User: The target is a bacterial iron-only hydrogenase system regulator: MDKENSRIAVIGIIIENREMAGRVNELLHQYSEFIIGRMGIPYEKKQVNIISVVLDAPSDVISALAGKMGRLPGVSSKAIYSRESSSEKTRGKEKGTEGDSQDGK

The starting nanobody, numbered sequentially, is: EVQLVESGGGLVQPGGSLRLSCAASGRTISTYAMGWFRQAPGQEREFVALITSSGGATDYSDSAKGRFTISRDNAKNTVYLQMNSLKPEDTGVYFCAAYSRSLGKYSYWGQGTQVTVSS

Predicted complex (target, then binder):
């Protein structure tokens, strides 16, 4: 049920192996349609890059991106999800086509 | 509006393969992330696979990983689900859906195609 709706999430990413920065940026680019904001700190004192990204995406997308980041050597990632309202689940029992005729441009 | 029509379902023995198609009309799907979902009788609809609008990333449920492949052909306005090593638990109605960024949900759904895996 909630897999069909988007969630707000923040993914924290710490890049200790700085050779992976390009791969991290590549992954973020592949999911760019779901990213609503990002911030990065190249912290030279400790030789790490710190990235925070905010997503508005289905939960399966958020978990997949976080998982792909975590599989990169020397990269840590963790997602924090927004709380979902339970009242929307009650109204969503008509599953099939809902007629979103005003898809945004 | 986007209209989605699934096809390619059928009856298949365990271990078999099927290729589902989702033909879109009304609008191009090139700007939509697209997903496949399935629903067995008496069960909630569950996520199977997703492909981003560019096709640069795909994601799968645990049950689909390694056996199913989602792909898209934007020139043909079509999304595919290649299903290999099918199991009886894959039985259900398979739906194609287009993700609406403005509403934050899958908003356009097909009517579904039946997949039955039985020995």

Reply: All structures and binding outcomes here come from computation, not measurement.

User: The first round changes the binder's leucine 50 to histidine, leucine 103 to isoleucine and lysine 105 to arginine. Leu50 rests on target Val61, Lys105 on target Asn5, and Leu103 has no lasting contact. What is the consequence?

Reply: Predicted binding becomes much weaker, so the start remains the working design. No reliable binding arrangement emerges. Polar histidine may suit Val61 poorly, but the mutations cannot be judged separately.

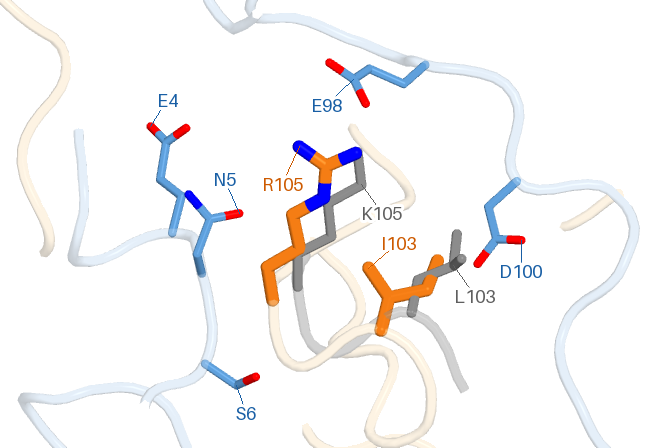
Lysine 105 to arginine and leucine 103 to isoleucine, overlaid on the earlier pose near target Glu4, Asn5 and Ser6, with old side chains gray, new ones orange and target residues blue. Each close-up shows one of several predicted models, with close polar atoms joined by dashes; the text goes by what most predictions agree on, which may be fewer bonds.

User: Evaluate glycine 56 to alanine in CDR2, where glycine only grazes target Gln30.

Reply: It is a better predicted binder and becomes the working design. The pose shifts and Ala56 settles against Gln30, its methyl probably filling a small gap.

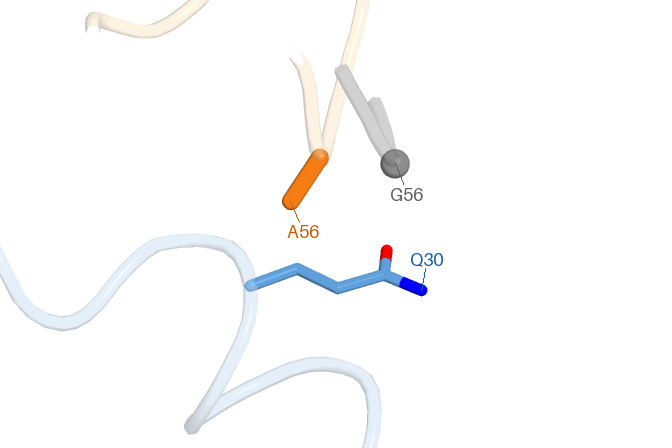
Glycine 56 to alanine, beside target Gln30.

User: Tyr99 in CDR3 lies against target Phe34 and Pro58. What happens with tyrosine 99 to phenylalanine?

Reply: Predicted binding drops sharply, and Tyr99 stays. The model cannot place this variant confidently. Only a hydroxyl is removed, and the contacts do not explain its importance here.

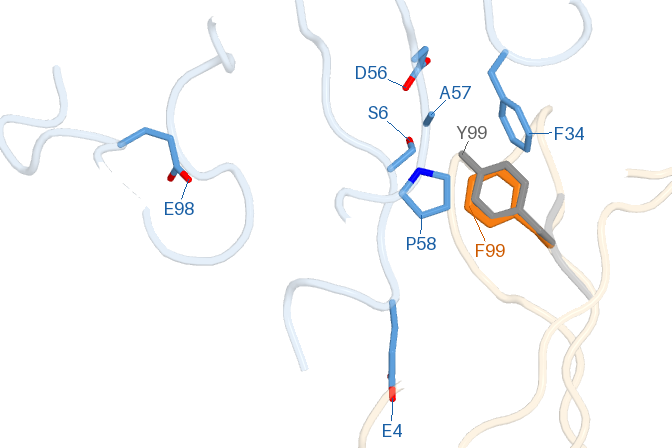
Tyrosine 99 to phenylalanine, near target Ser6, Phe34 and Pro58.

User: How does binding shift with arginine 27 to tyrosine? This CDR1 arginine touches target Gln102.

Reply: The prediction shifts downward, so Arg27 stays. Tyr27 finds no stable partner, perhaps lacking arginine's flexible reach. The binder moves and its Ser100 gains a hydrogen bond to target Asp100, evidently without compensating.

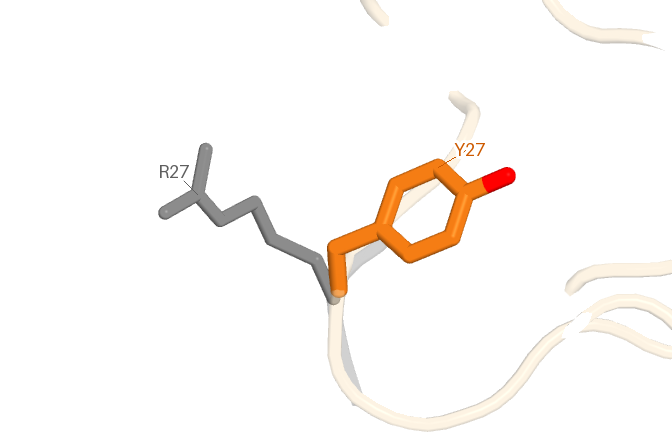
Arginine 27 to tyrosine, with the old binder overlaid on the new pose and no target residue close enough to draw.

User: Does leucine 103 to arginine help or hurt? That CDR3 leucine has no consistent target contact.

Reply: It helps predicted binding and joins the working design. The pose shifts, Arg103 just brushes target Lys105, and binder Phe37 leaves target Glu4. These contacts do not account for the gain.

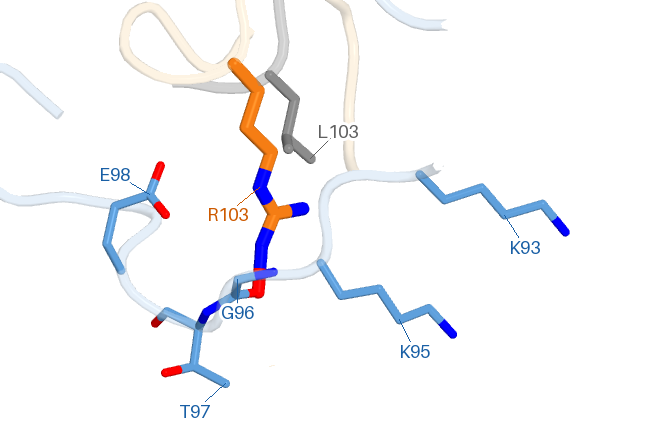
Leucine 103 to arginine, near target Lys93, Lys95 and Glu98.

User: Would tyrosine 32 to arginine with alanine 33 to arginine give a firmer hold? In CDR1, Tyr32 currently has no regular partner, while Ala33 skims target Glu33 and Phe34.

Reply: No, the predicted hold is far looser, with no trustworthy pose, and both are discarded. Arginine might seem to complement Glu33, but there may be too little room at binder position 33.

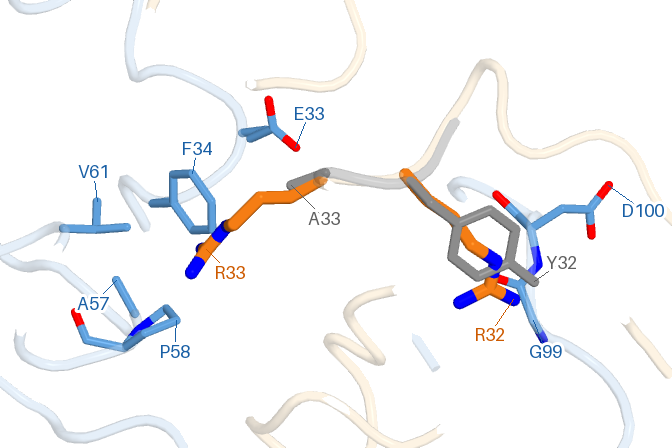
Tyrosine 32 and alanine 33 to arginine, overlaid on the earlier pose near target Glu33 and Phe34.

User: What follows from serine 53 to asparagine with arginine 101 to lysine? Ser53 hydrogen-bonds to target Glu33 through backbone and side chain; Arg101 lies against that glutamate and hydrogen-bonds to its backbone.

Reply: Predicted binding becomes weaker, so neither is kept. Asn53 touches Glu33 but keeps only the backbone bond, and Lys101 hardly reaches it. Binder Phe37 regains target Glu4, yet the lost hydrogen bonds probably matter more.

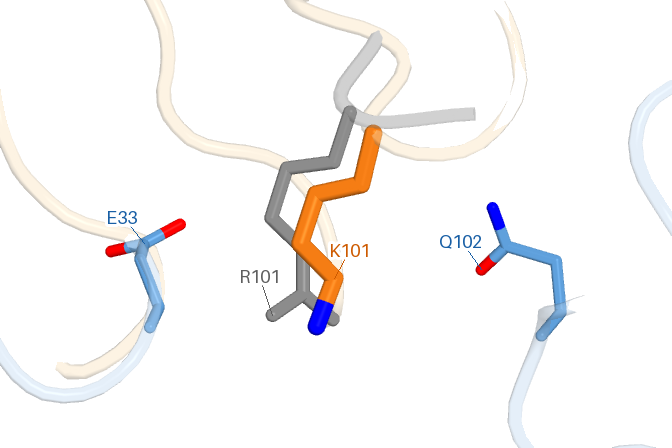
Arginine 101 to lysine, near target Glu33 and Gln102.

User: Is glycine 104 to asparagine better, worse or equivalent? This CDR3 glycine hydrogen-bonds through its backbone to target Ser6.

Reply: It is a far worse predicted binder, without a dependable pose, so Gly104 stays. Such close backbone pairing probably needs glycine's small size or flexibility.

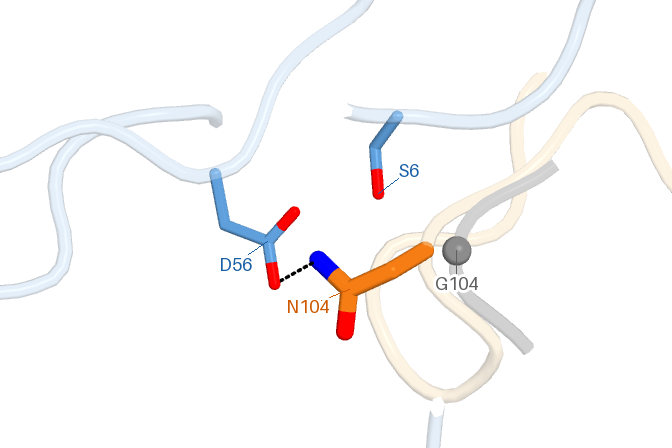
Glycine 104 to asparagine, near target Ser6 and Asp56.

User: Suppose I combine threonine 28 to serine, tyrosine 99 to phenylalanine and serine 107 to glutamate. Only Tyr99 reliably touches the target, at Ser6, Phe34 and Pro58.

Reply: Predicted binding increases, and all three enter the working design. The pose shifts, Phe99 keeps the same partners, and Ser28 and Glu107 make no lasting contact. Phenylalanine fared badly earlier, so its effect apparently depends on the surrounding sequence. The contacts do not explain the gain.

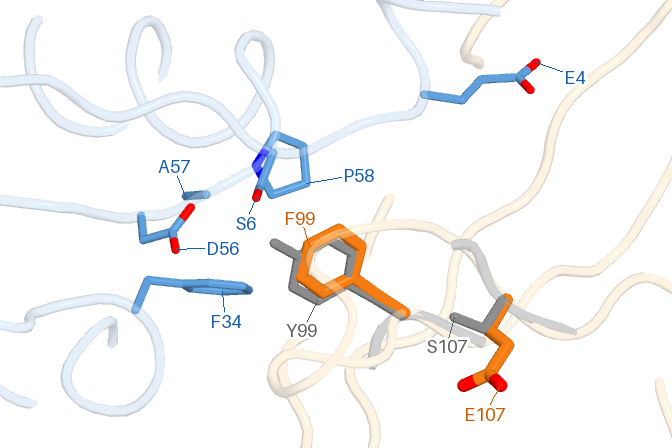
Tyrosine 99 to phenylalanine and serine 107 to glutamate, near target Glu4, Ser6, Phe34 and Pro58.

User: Which way does binding move with alanine 56 to valine, threonine 58 to lysine and phenylalanine 99 to alanine? Ala56 meets target Gln30, Thr58's backbone bonds to target Lys68, and Phe99 covers target Ser6, Phe34 and Pro58.

Reply: The prediction moves steeply downward, with no convincing complex, and the working design stands. Losing the ring, crowding Gln30 or bringing positive charge near Lys68 could each contribute.

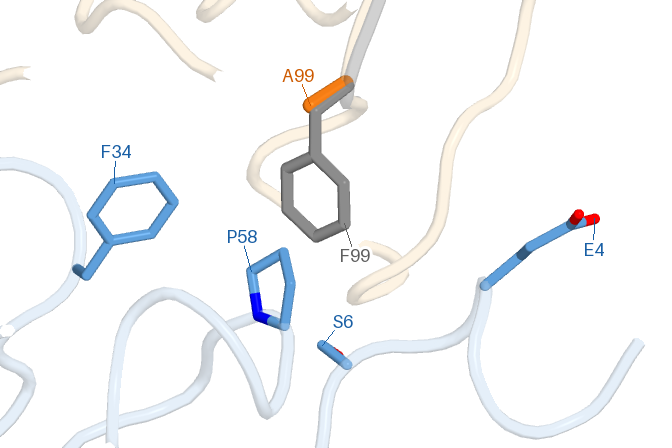
Phenylalanine 99 to alanine, overlaid on the earlier pose near target Ser6, Phe34 and Pro58.

User: Does alanine 33 to valine help or hurt? Ala33 lightly touches target Glu33 and Phe34.

Reply: It hurts predicted binding badly and is dropped. As with arginine here, no reliable pose appears, suggesting that the space fits little more than a methyl.

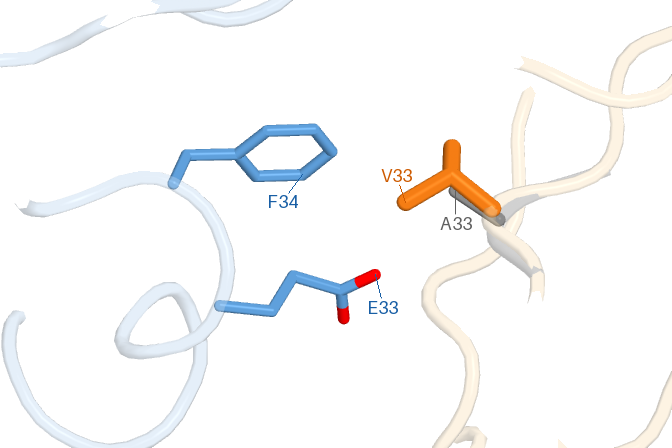
Alanine 33 to valine, overlaid on the earlier pose beside target Glu33 and Phe34.

User: Would the binder grip more firmly with serine 54 to lysine and aspartate 59 to leucine? In CDR2, Ser54 has no steady partner. Asp59 hydrogen-bonds to target Tyr31, touches target Ala64 and forms a salt bridge with target Lys68.

Reply: Yes, the modelled grip is firmer, and both join the working design. Leu59 nestles against target Asp60, Val61 and Ala64, while Lys54 grazes target Glu33. Nonpolar packing may outweigh the lost polar bonds, though lysine's charge could also contribute.

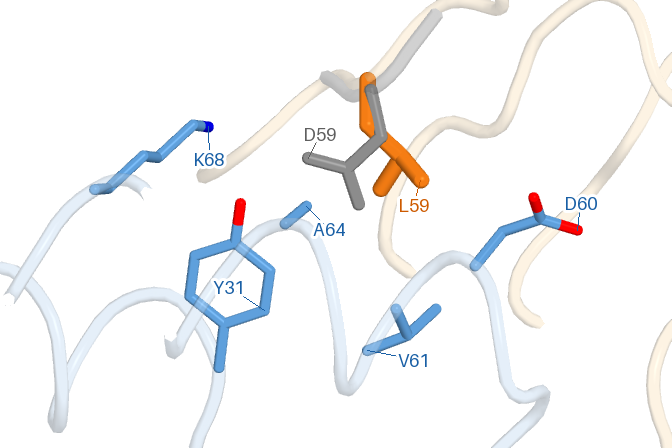
Aspartate 59 to leucine, among target Tyr31, Asp60, Val61, Ala64 and Lys68.

User: What is the effect of serine 53 to lysine, phenylalanine 99 to valine and arginine 101 to tyrosine? Ser53 and Arg101 bond to target Glu33, while Phe99 sits on target Ser6, Phe34 and Pro58.

Reply: Predicted binding becomes much weaker, and none is kept. The binder has no credible placement, possibly because both the Glu33 bonds and the aromatic packing are disturbed.

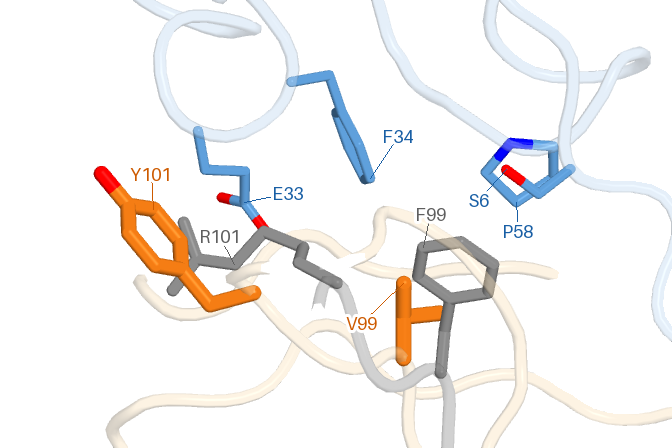
Phenylalanine 99 to valine and arginine 101 to tyrosine, near target Ser6, Glu33, Phe34 and Pro58.

User: Evaluate leucine 50 to isoleucine, where this CDR2 leucine presses on target Val61.

Reply: It is a much worse predicted binder, so Leu50 stays. Ile50 still meets Val61 and binder Thr52 gains target Glu33, but binder Thr58 loses its backbone bond to target Lys68. Branching nearer the backbone may nudge CDR2 out of position.

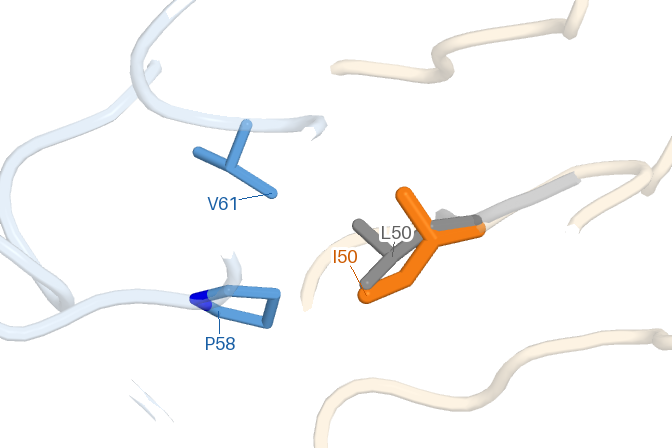
Leucine 50 to isoleucine, beside target Pro58 and Val61.

User: What if leucine 50 to isoleucine comes with phenylalanine 99 to tyrosine? The current residues touch target Val61 and target Ser6, Phe34 and Pro58, respectively.

Reply: Predicted binding decreases greatly, leaving the working design unchanged. Both keep their partners, but CDR2 contacts rearrange: binder Thr52 meets target Glu33, binder Thr58 and Leu59 engage target Tyr31, and binder Ala56 and Leu59 leave target Gln30 and Asp60, respectively. Isoleucine alone was already costly, so tyrosine need not be responsible.

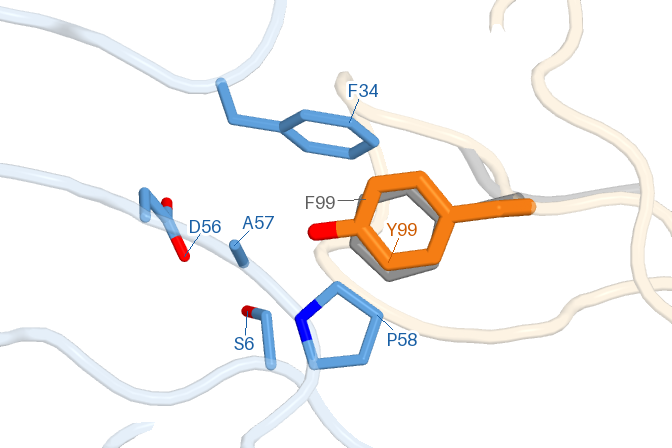
Phenylalanine 99 to tyrosine, near target Ser6, Phe34 and Pro58.

User: How does binding shift with tyrosine 106 to arginine? This CDR3 tyrosine pairs backbones with target Glu4 and leans on both Glu4 and target Pro58.

Reply: The prediction shifts far downward, without a settled pose, so Tyr106 stays. The ring's flat surface probably serves better here than a charge complementary to Glu4.

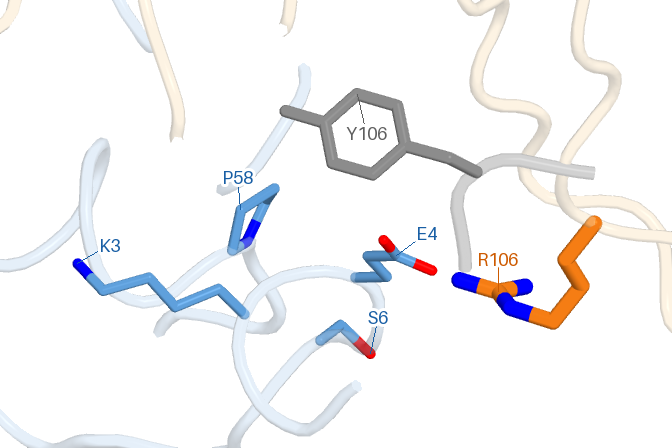
Tyrosine 106 to arginine, overlaid on the earlier pose near target Lys3, Glu4, Ser6 and Pro58.

User: Which design is best overall?

Reply: The working design from round twelve, carrying Ser28, Lys54, Ala56, Leu59, Phe99, Arg103 and Glu107. Its interface is confidently modelled, and its predicted binding far exceeds the start's. Its sequence is: EVQLVESGGGLVQPGGSLRLSCAASGRSISTYAMGWFRQAPGQEREFVALITSKGAATLYSDSAKGRFTISRDNAKNTVYLQMNSLKPEDTGVYFCAAFSRSRGKYEYWGQGTQVTVSS

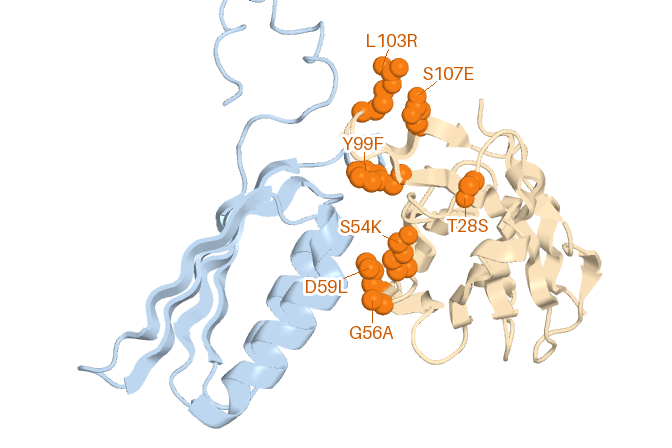
The final complex, with the target pale blue, the binder pale orange and side chains that differ from the start as orange spheres.

User: What does this target want from a binder?

Reply: The predictions favor CDR3 backbone bonds from Gly104 and Tyr106 to target Ser6 and Glu4, with framework Arg45 and Trp109 also holding Glu4. They favor aromatic rings at binder positions 99 and 106 around target Pro58; whether 99 prefers phenylalanine or tyrosine appears to depend on context.

On the target's helices, they favor hydrogen bonds from binder Ser53 and Arg101 to Glu33, a small Ala56 against Gln30, leucines at 50 and 59 around Val61, and Thr58's backbone bond to Lys68. Support for Leu59, Ser53 and Arg101 comes only from combined mutations.

They disfavor enlarging binder Ala33 or Gly104, putting isoleucine at 50, and trading Tyr106's ring for a charge or Arg27's charge for a ring.